The target was an alpha/beta hydrolase fold protein from Betaproteobacteria.

Target sequence: MNPATETVVLVHGLWMHGLVFGLLRRRLERSGFLTHAWSYPSVRHGLLANADALSRFLAGLHADPIHLVGHSLGGIVIANALARHPDARVRRCVLMGPPWSASRSATGLQRVPGISALIGRSMHDWLPAPRPQLPGVEIGVISGSRPIGLAGALVGLPRPHDGIVTVEETRVAGARDAVTLHVSHMEMLLSARCADQVAAFLHTGTFAHDAAESPAGQGIQP

Starting nanobody sequence: QVQLVESGGALVQPGGSLRLSCAASGFTVSESYMRWYRQAPGKEREWVAGIYPSGNLTSYEDSVKGRFTISRDDARNTVYLQMNSLKPEDTAVYYCAKPVGGGRRGGGDYWGQGTQVTVSS

The two are predicted to dock like this:
């Protein structure tokens, strides 16, 4: 009796398209998943409009269970979609570099005339919004500690950060597990270690902490 | 063509150790998500451990954490399961598994024939 192949929907961040997931999709498929990269207008549309569009896409999928993987803003869209339209088929979500509790980069750039529009309508909607709770869904968070990114350089982010989002800003209350990898914000899309950690959480509900062999890995103690 | 051959199963006393091997051909183990499963009589096959392509990233079922270790030898194209502190409830046929294709075609695994592990006093 073999388990059915599980489906993963990938949700991109600000100023991106689903094509950015080409390498991550290939790696997850080699780990036994079927993948869909979902694209949405991350700049022009508001957060709830994008969340509802994701929910409509999920409603058209004939898969059970469904897993979701969000990069940056994409994690925020996932959370809002599931809060507004709970879907019993969704079992696990991995949020990579989500600007969850705050975003110093977005807040700083929001104050610069002419630049504030570049953070997009969804991010503007998110900054003041209450953070949703997602009971019944296992959330895993990957944060990055390699400080390479233009926004972080312009704003001055406290370490550790991935160049865009600080590790502290990625904290999700009620998350089942979290891991910090020595990658920048964009390297999360390219890193084999990040892809394997995503697959591990989707398979088991935990990241591989004893394999956090990197210098950024937390000690197993405590 | 893909082949997986498990070996190393034996009768051991509680508290003993065994190392299982899974010799692979027709593909490269370091490029796949390799797993061990087990099936006790009258029960469904259950996942035990997995090892990921990016090297030493591994995961384990809760009941075997700290007792079992999955590893691989890329030069021999072989996956191992080191089982320590064995318990009677570890008695099962152990199978090595690999995902079918690149994942785009859908489910299933290639399986080996299995190797019997019996833990009994």
């Amino acid at each position: 009796m073999n388990p059915a192949t599980e489906t993963v929907v990938l949700v991109h961040g600000l100023w991106m398209h689903g094509l950015v997931f080409g390498l991550l999709r290939r790696r997850l498929e080699r780990s036994g998943f079927l993948t869909h990269a979902w694209s949405y207008p991350s700049v022009r549309h508001g957060l709830l409009a994008n969340a509802d569009a994701l929910s409509r896409f999920l409603a058209g999928l004939h898969a059970d269970p469904i897993h979701l993987v969000g990069h940056s803003l994409g994690g925020i869209v996932i959370a809002n979609a599931l809060a507004r339209h709970p879907d019993a088929r969704v079992r696990r979500c991995v949020l990579m570099g989500p600007p969850w509790s705050a975003s110093r980069s977005a807040t700083g750039l929001q104050r610069v005339p002419g630049i504030s529009a570049l953070i997009g309508r969804s991010m503007h909607d998110w900054l003041p919004a209450p953070r949703p709770q997602l009971p019944g869904v296992e959330i895993g968070v990957i944060s990055g500690s390699r400080p390479i990114g233009l926004a972080g350089a312009l704003v001055g982010l406290p370490r550790p950060h991935d160049g865009i989002v600080t590790v502290e800003e990625t904290r999700v209350a009620g998350a089942r597990d979290a891991v910090t990898l020595h990658v920048s914000h964009m390297e999360m899309l390219l890193s084999a270690r990040c892809a394997d950690q995503v697959a591990a959480f989707l398979h088991t509900g935990t990241f591989a902490h004893d394999a956090a062999e990197s210098p950024a890995g937390q000690g197993i103690q405590p | 063509q893909v082949q997986l051959v498990e070996s190393g199963g034996a009768l051991v006393q509680p508290g003993g150790s065994l190392r299982l091997s899974c010799a692979a051909s027709g593909f490269t183990v370091s490029e796949s998500y390799m797993r061990w499963y087990r099936q006790a009589p009258g029960k469904e096959r259950e996942w035990v451990a997995g090892i990921y392509p990016s090297g030493n990233l591994t995961s384990y079922e809760d009941s075997v954490k700290g007792r079992f270790t999955i590893s691989r030898d890329d030069a021999r194209n072989t996956v191992y399961l080191q089982m320590n502190s064995l318990k009677p409830e570890d008695t099962a046929v152990y199978y090595c598994a690999k995902p079918v294709g690149g994942g785009r075609r859908g489910g299933g695994d290639y399986w080996g024939q299995g190797t019997q592990v019996t833990v009994s006093s």

All structures and binding effects described here were computed, not measured.

The first mutant carried Y33->E/G103->Q/D109->T. In the binder's CDR1, Y33 lay against target S31 and H203 and hydrogen-bonded to the histidine. In CDR3, G103 grazed target E29, F33 and L34, and D109 grazed target N2. The mutant scored above the start and became the reference, the design on which further swaps were made. E33 hydrogen-bonded to target S31, and the pose shifted, bringing binder R35 against target H203 while binder Y52 left target A199 and H203. Q103 and T109 made only light contacts, but no single swap could be credited.

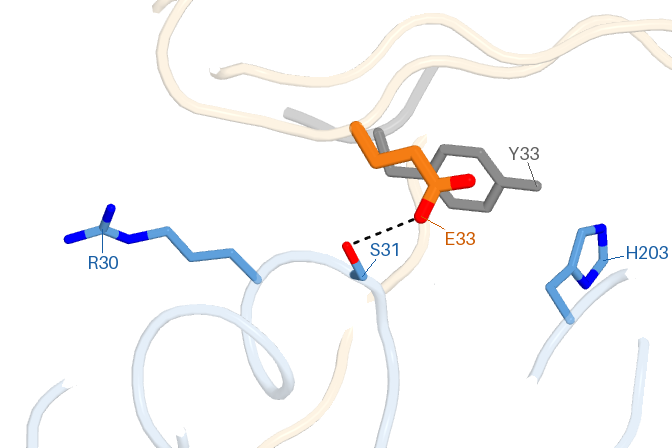
Y33->E near target R30, S31 and H203, with the old side chain gray, the new one orange and target residues blue. Each close-up shows one of several predicted models, with close polar atoms joined by dashes; the text follows the consensus of the predictions, so the two can differ.

R35->Y replaced a CDR1 arginine that rested on target H203 and hydrogen-bonded to the backbone of target S31. This mutant scored far below the reference and could not be placed reliably on the target. A rigid, neutral ring may have been a poor substitute for arginine's flexible reach and charged tip.

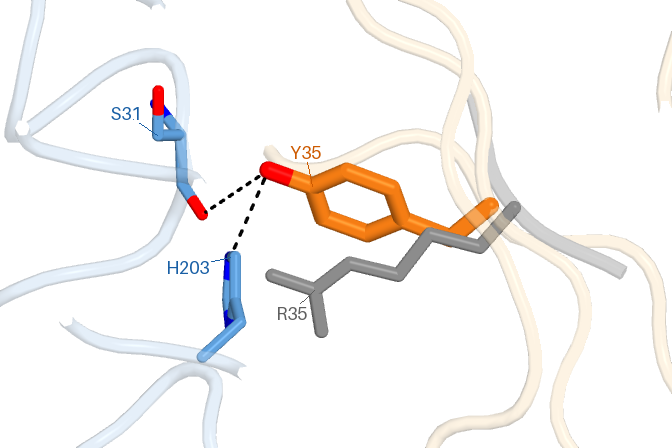
R35->Y beside target S31 and H203.

R35->G removed the same side chain, with its contacts to target S31 and H203, altogether. It scored far below the reference, and its pose was uncertain. Since neither a ring nor an empty space served, crowding alone seemed an unlikely explanation; arginine itself probably contributed something.

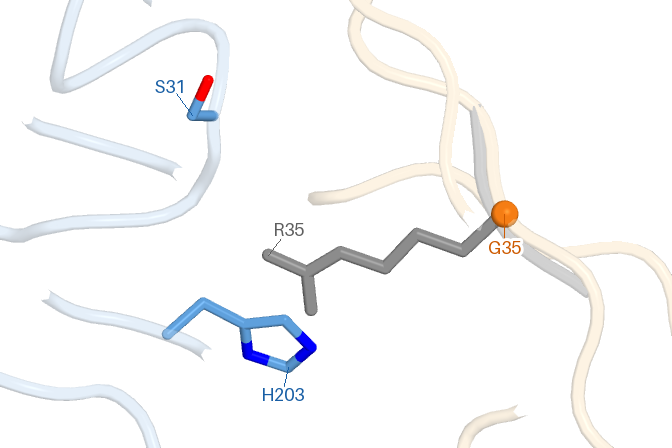
R35->G, overlaid on the reference pose, with target S31 and H203.

In S54->G/G106->R/G107->R, the CDR2 serine had touched target A192 and hydrogen-bonded to target D196 through both backbone and side chain, while the CDR3 glycines had skimmed target T5. The combination scored far below the reference, with no dependable pose. Losing the hydroxyl could have been responsible, as could forcing two large, like-charged residues into a glycine-rich loop.

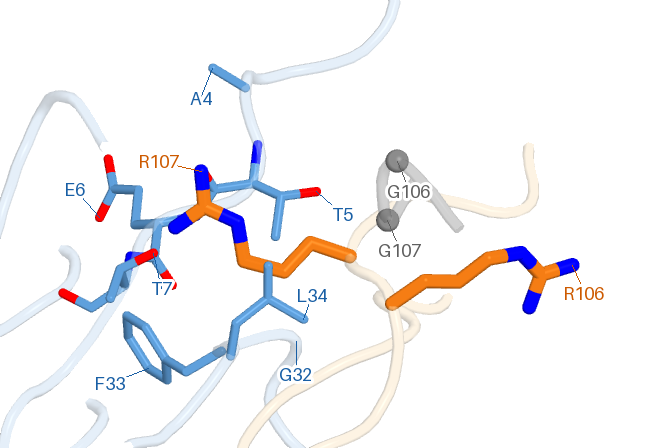
G106->R/G107->R, overlaid on the reference pose, near target T5, G32 and L34.

Y52->F took the hydroxyl from a CDR2 ring that lay on target D196 and A200. The mutant scored far below the reference, and no convincing complex emerged. This single swap suggested that the hydroxyl mattered, although the contacts did not show why: Y52 made no hydrogen bond to the target in this reference.

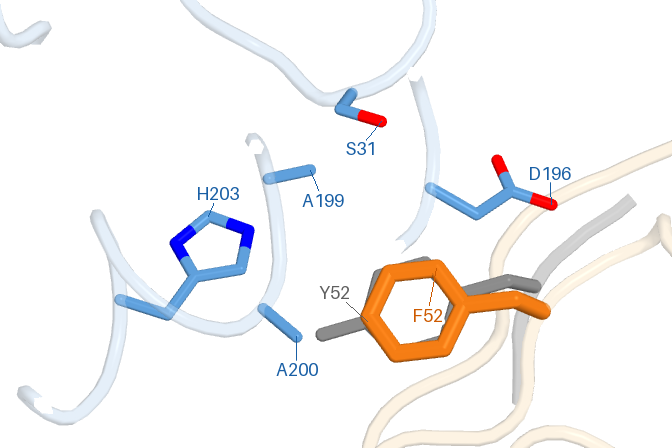
Y52->F among target D196, A199, A200 and H203.

S32->Y enlarged a CDR1 residue that had no lasting contact with the target. It scored above the reference and was carried forward. Y32 settled against target R30, and the pose shifted. Binder E31 formed a salt bridge with that arginine, binder E33 made a backbone-to-backbone hydrogen bond with it, and binder Y52 regained target A199. An aromatic ring offers a broad surface for arginine's long side chain, which plausibly helped seat the loop against this helix.

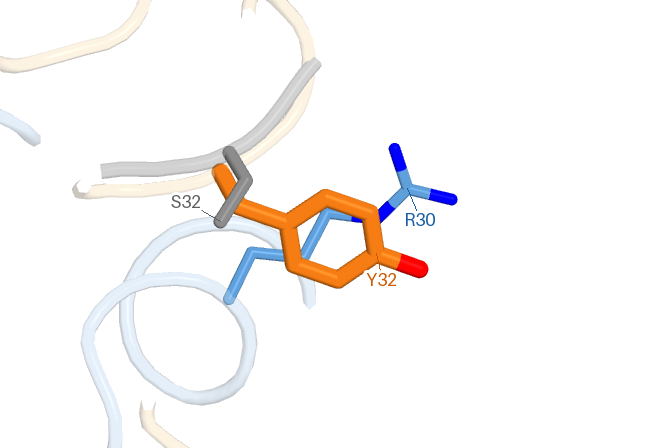
S32->Y beside target R30.

The next mutant combined S30->R/S54->N/Q103->G. Binder S30, in CDR1, had no regular partner; S54 lay against target A192 and R193 and hydrogen-bonded to target D196; Q103 now hydrogen-bonded to target R25. Together the swaps scored far below the reference. N54 kept only target A192, G103 merely brushed target L34, and the binder's new R30 found no steady contact. The lost hydrogen bonds were a likely cause, though their shares could not be separated.

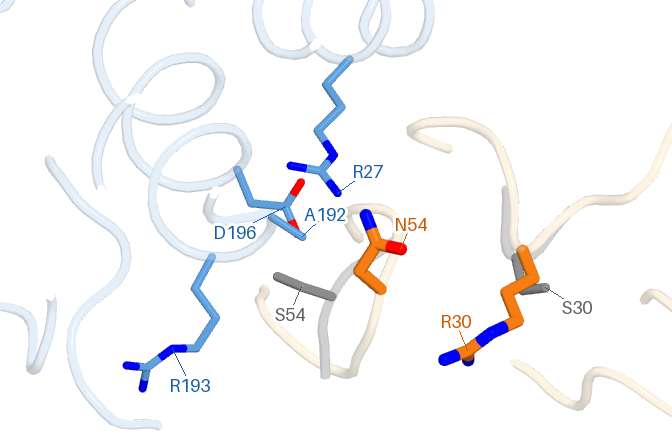
S30->R/S54->N with target R27, A192, R193 and D196.

P99->E changed a CDR3 proline that sat against target S31 and G32. The mutant scored below the reference. E99 made a backbone-to-backbone hydrogen bond with target G32 but lost the packing. Proline's compact ring probably fitted this surface better, and may also have restrained the loop.

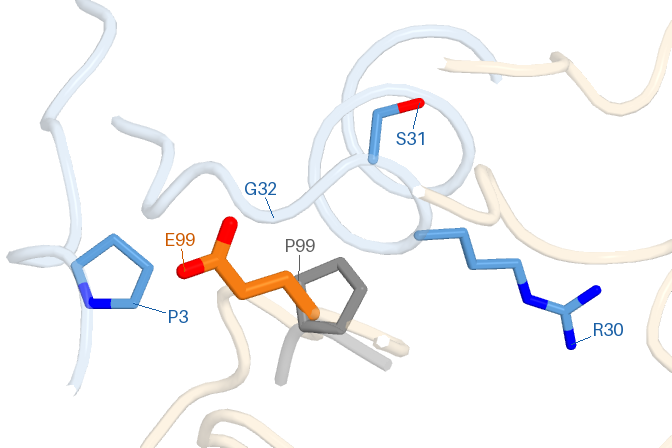
P99->E near target R30, S31 and G32.

E33->R/L57->F/R104->H altered all three CDRs. E33 had its backbone bond to target R30, lay on target S31, and hydrogen-bonded to target S31 and H203. L57 rested on target D196, Q197 and A208, and R104 grazed target L34. The mutant scored about level with the reference and was not kept. In a shifted pose, R33 preserved the bonds to target R30 and H203, F57 traded target A208 for R193, and H104 had no stable partner. Elsewhere, gains such as a bond from binder Y52 to target H203 came with losses such as framework W47's contact with target T204. Position 33 seemed to accept either charge, unless the other swaps compensated.

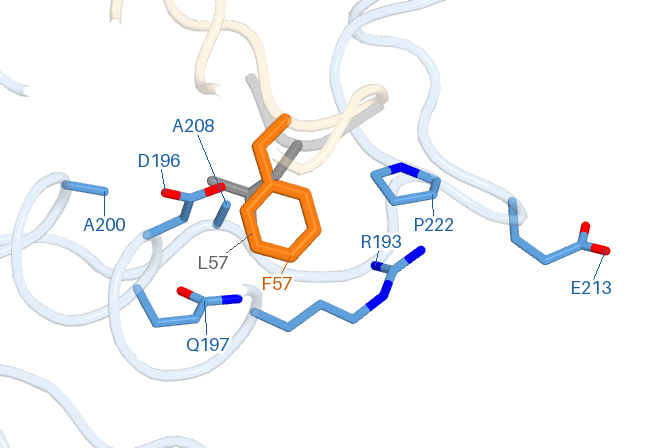
L57->F among target R193, D196, Q197 and A208.

Before Y32->Q/G55->H/G101->Q, binder Y32 leaned on target R30, G55 in CDR2 made no consistent contact, and G101 in CDR3 lightly touched target E29, G32 and F33. This mutant scored far below the reference, and its placement was unresolved. Removing the ring could have undone the earlier gain, but either glycine might also have been needed for its small size or backbone freedom.

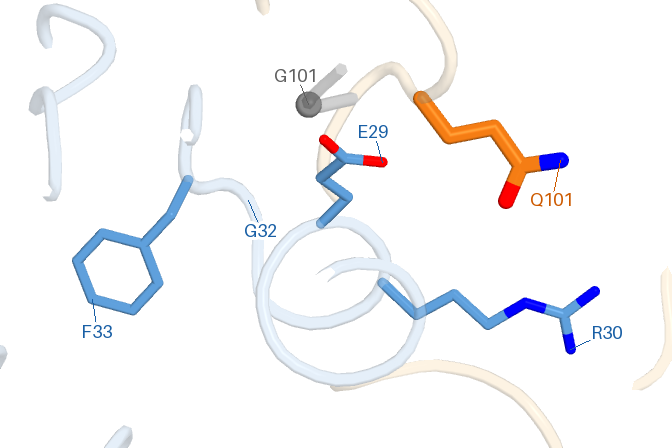
G101->Q, overlaid on the reference pose, near target E29, G32 and F33.

E33->Y/Y52->F/V100->F involved the glutamate bonded to target R30, S31 and H203, the tyrosine lying on target D196, A199 and A200, and a CDR3 valine skimming target T5 and G32. The result scored far below the reference. Y33 lay against target S31 and H203 without hydrogen bonds, F52 retained the ring's contacts, and F100 only brushed target E29. Binder R35 and G102 also lost their bonds to the target backbone. The thinner polar network may have contributed, although Y52->F had already been costly alone.

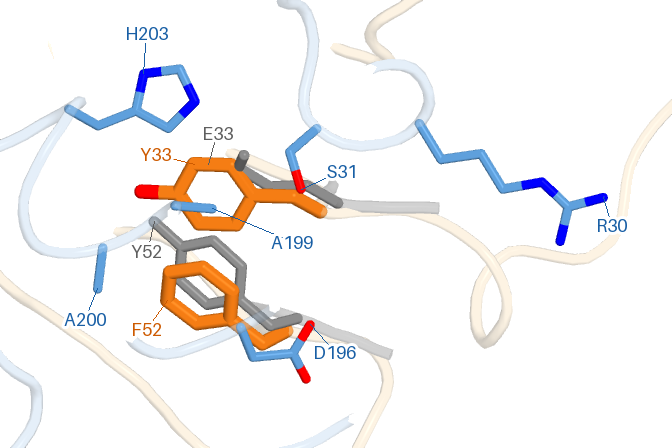
E33->Y/Y52->F with target S31, D196, A200 and H203.

With L57->Q/G101->Y/Q103->A, the swaps fell on the leucine against target D196, Q197 and A208, the glycine near target E29, G32 and F33, and the glutamine bonded to target R25. The mutant scored far below the reference and gave no trustworthy pose. Reduced nonpolar packing, crowding at binder position 101 and a lost hydrogen bond were all possible reasons.

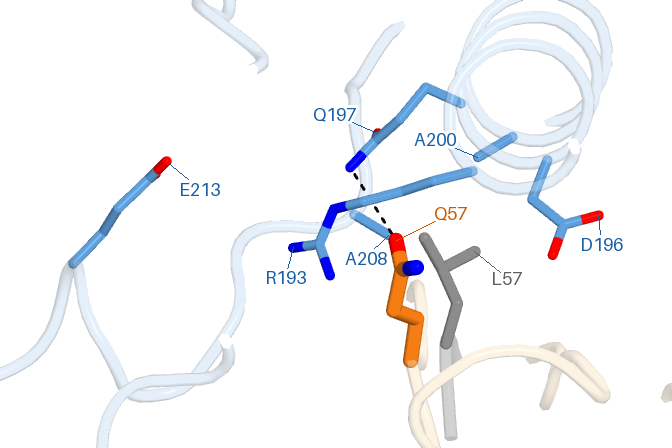
L57->Q near target D196, Q197 and A208.

T109->Y replaced a CDR3 threonine in marginal contact with target P3. Scoring above the reference, this mutant took its place. Y109 only grazed target S31, G32 and H203, but binder P99 gained contact with target R30, and the backbone of binder G108 hydrogen-bonded to target T5. Binder R35 and G102 gave up their bonds to the backbones of target S31 and F33, respectively. The ring may therefore have acted indirectly, by adjusting CDR3, and R35's value apparently did not rest on that hydrogen bond alone.

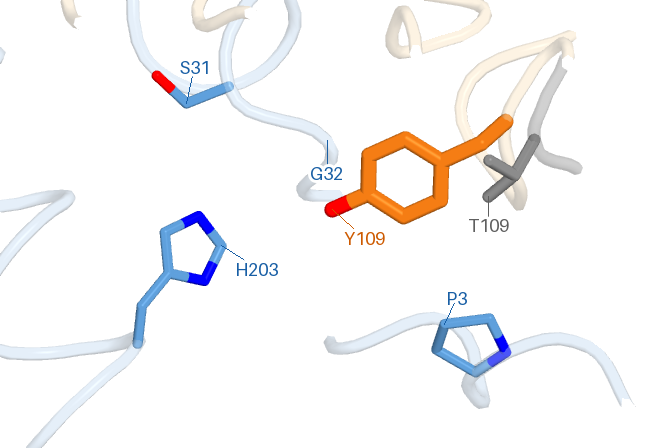
T109->Y with target P3, S31, G32 and H203.

T58->F placed a ring at a CDR2 position that just reached target A208. It scored about the same as the reference, and T58 stayed. F58 touched target A208 and P222 only faintly. Binder R35 recovered its bond to target S31 and binder W47 met target H203, while binder E33 lost its bond to that histidine. The position was probably too peripheral for added bulk to matter.

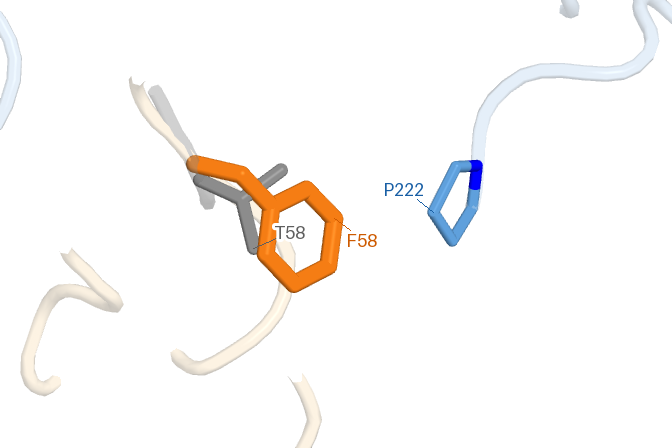
T58->F beside target P222.

E31->L exchanged a CDR1 glutamate that had earlier formed a salt bridge with target R30 but only grazed it in this reference. The mutant scored far below the reference. L31 also grazed that arginine, while binder Q103 lost a hydrogen bond to the backbone of target T35 and framework W111 lost contact with target N2. The local contacts did not explain so large a drop, though charge attraction can act without close packing and may have helped orient the binder.

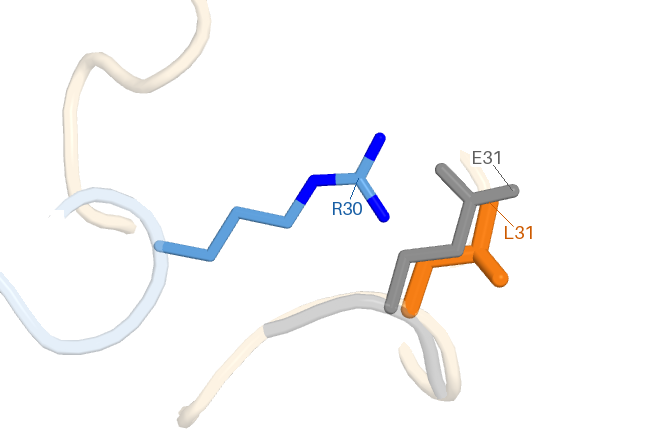
E31->L beside target R30.

The best design overall was the reference carrying S32->Y/Y33->E/G103->Q/D109->Y. It scored far above the start, and its interface was predicted with confidence.

Final sequence: QVQLVESGGALVQPGGSLRLSCAASGFTVSEYEMRWYRQAPGKEREWVAGIYPSGNLTSYEDSVKGRFTISRDDARNTVYLQMNSLKPEDTAVYYCAKPVGGQRRGGGYYWGQGTQVTVSS

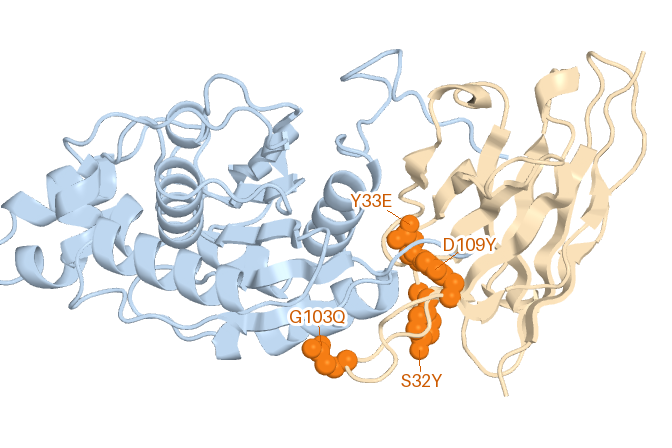
The final complex, with the target pale blue, the binder pale orange and side chains that differ from the start as orange spheres.

The predictions favored a binder that spanned two helical patches of the target. At target R30 and S31, they favored an acidic residue at binder position 31, an aromatic ring at 32, a long hydrogen-bonding side chain at 33 and proline at 99. Along target A192 to T204, they favored arginine at binder position 35 and tyrosine, hydroxyl included, at 52. The best design also kept a small hydrogen-bond donor at 54 for target D196 and a nonpolar side chain at 57, though these were varied only in combinations. In CDR3, tyrosine was preferred to threonine at 109, and Q103 supplied a hydrogen bond. Framework Y37, W47 and W111 added packing but were never varied. The computed results argued against replacing binder R35 or P99, making position 31 nonpolar or trimming Y52 to phenylalanine, and, less certainly, against putting bulky residues in place of the loop glycines.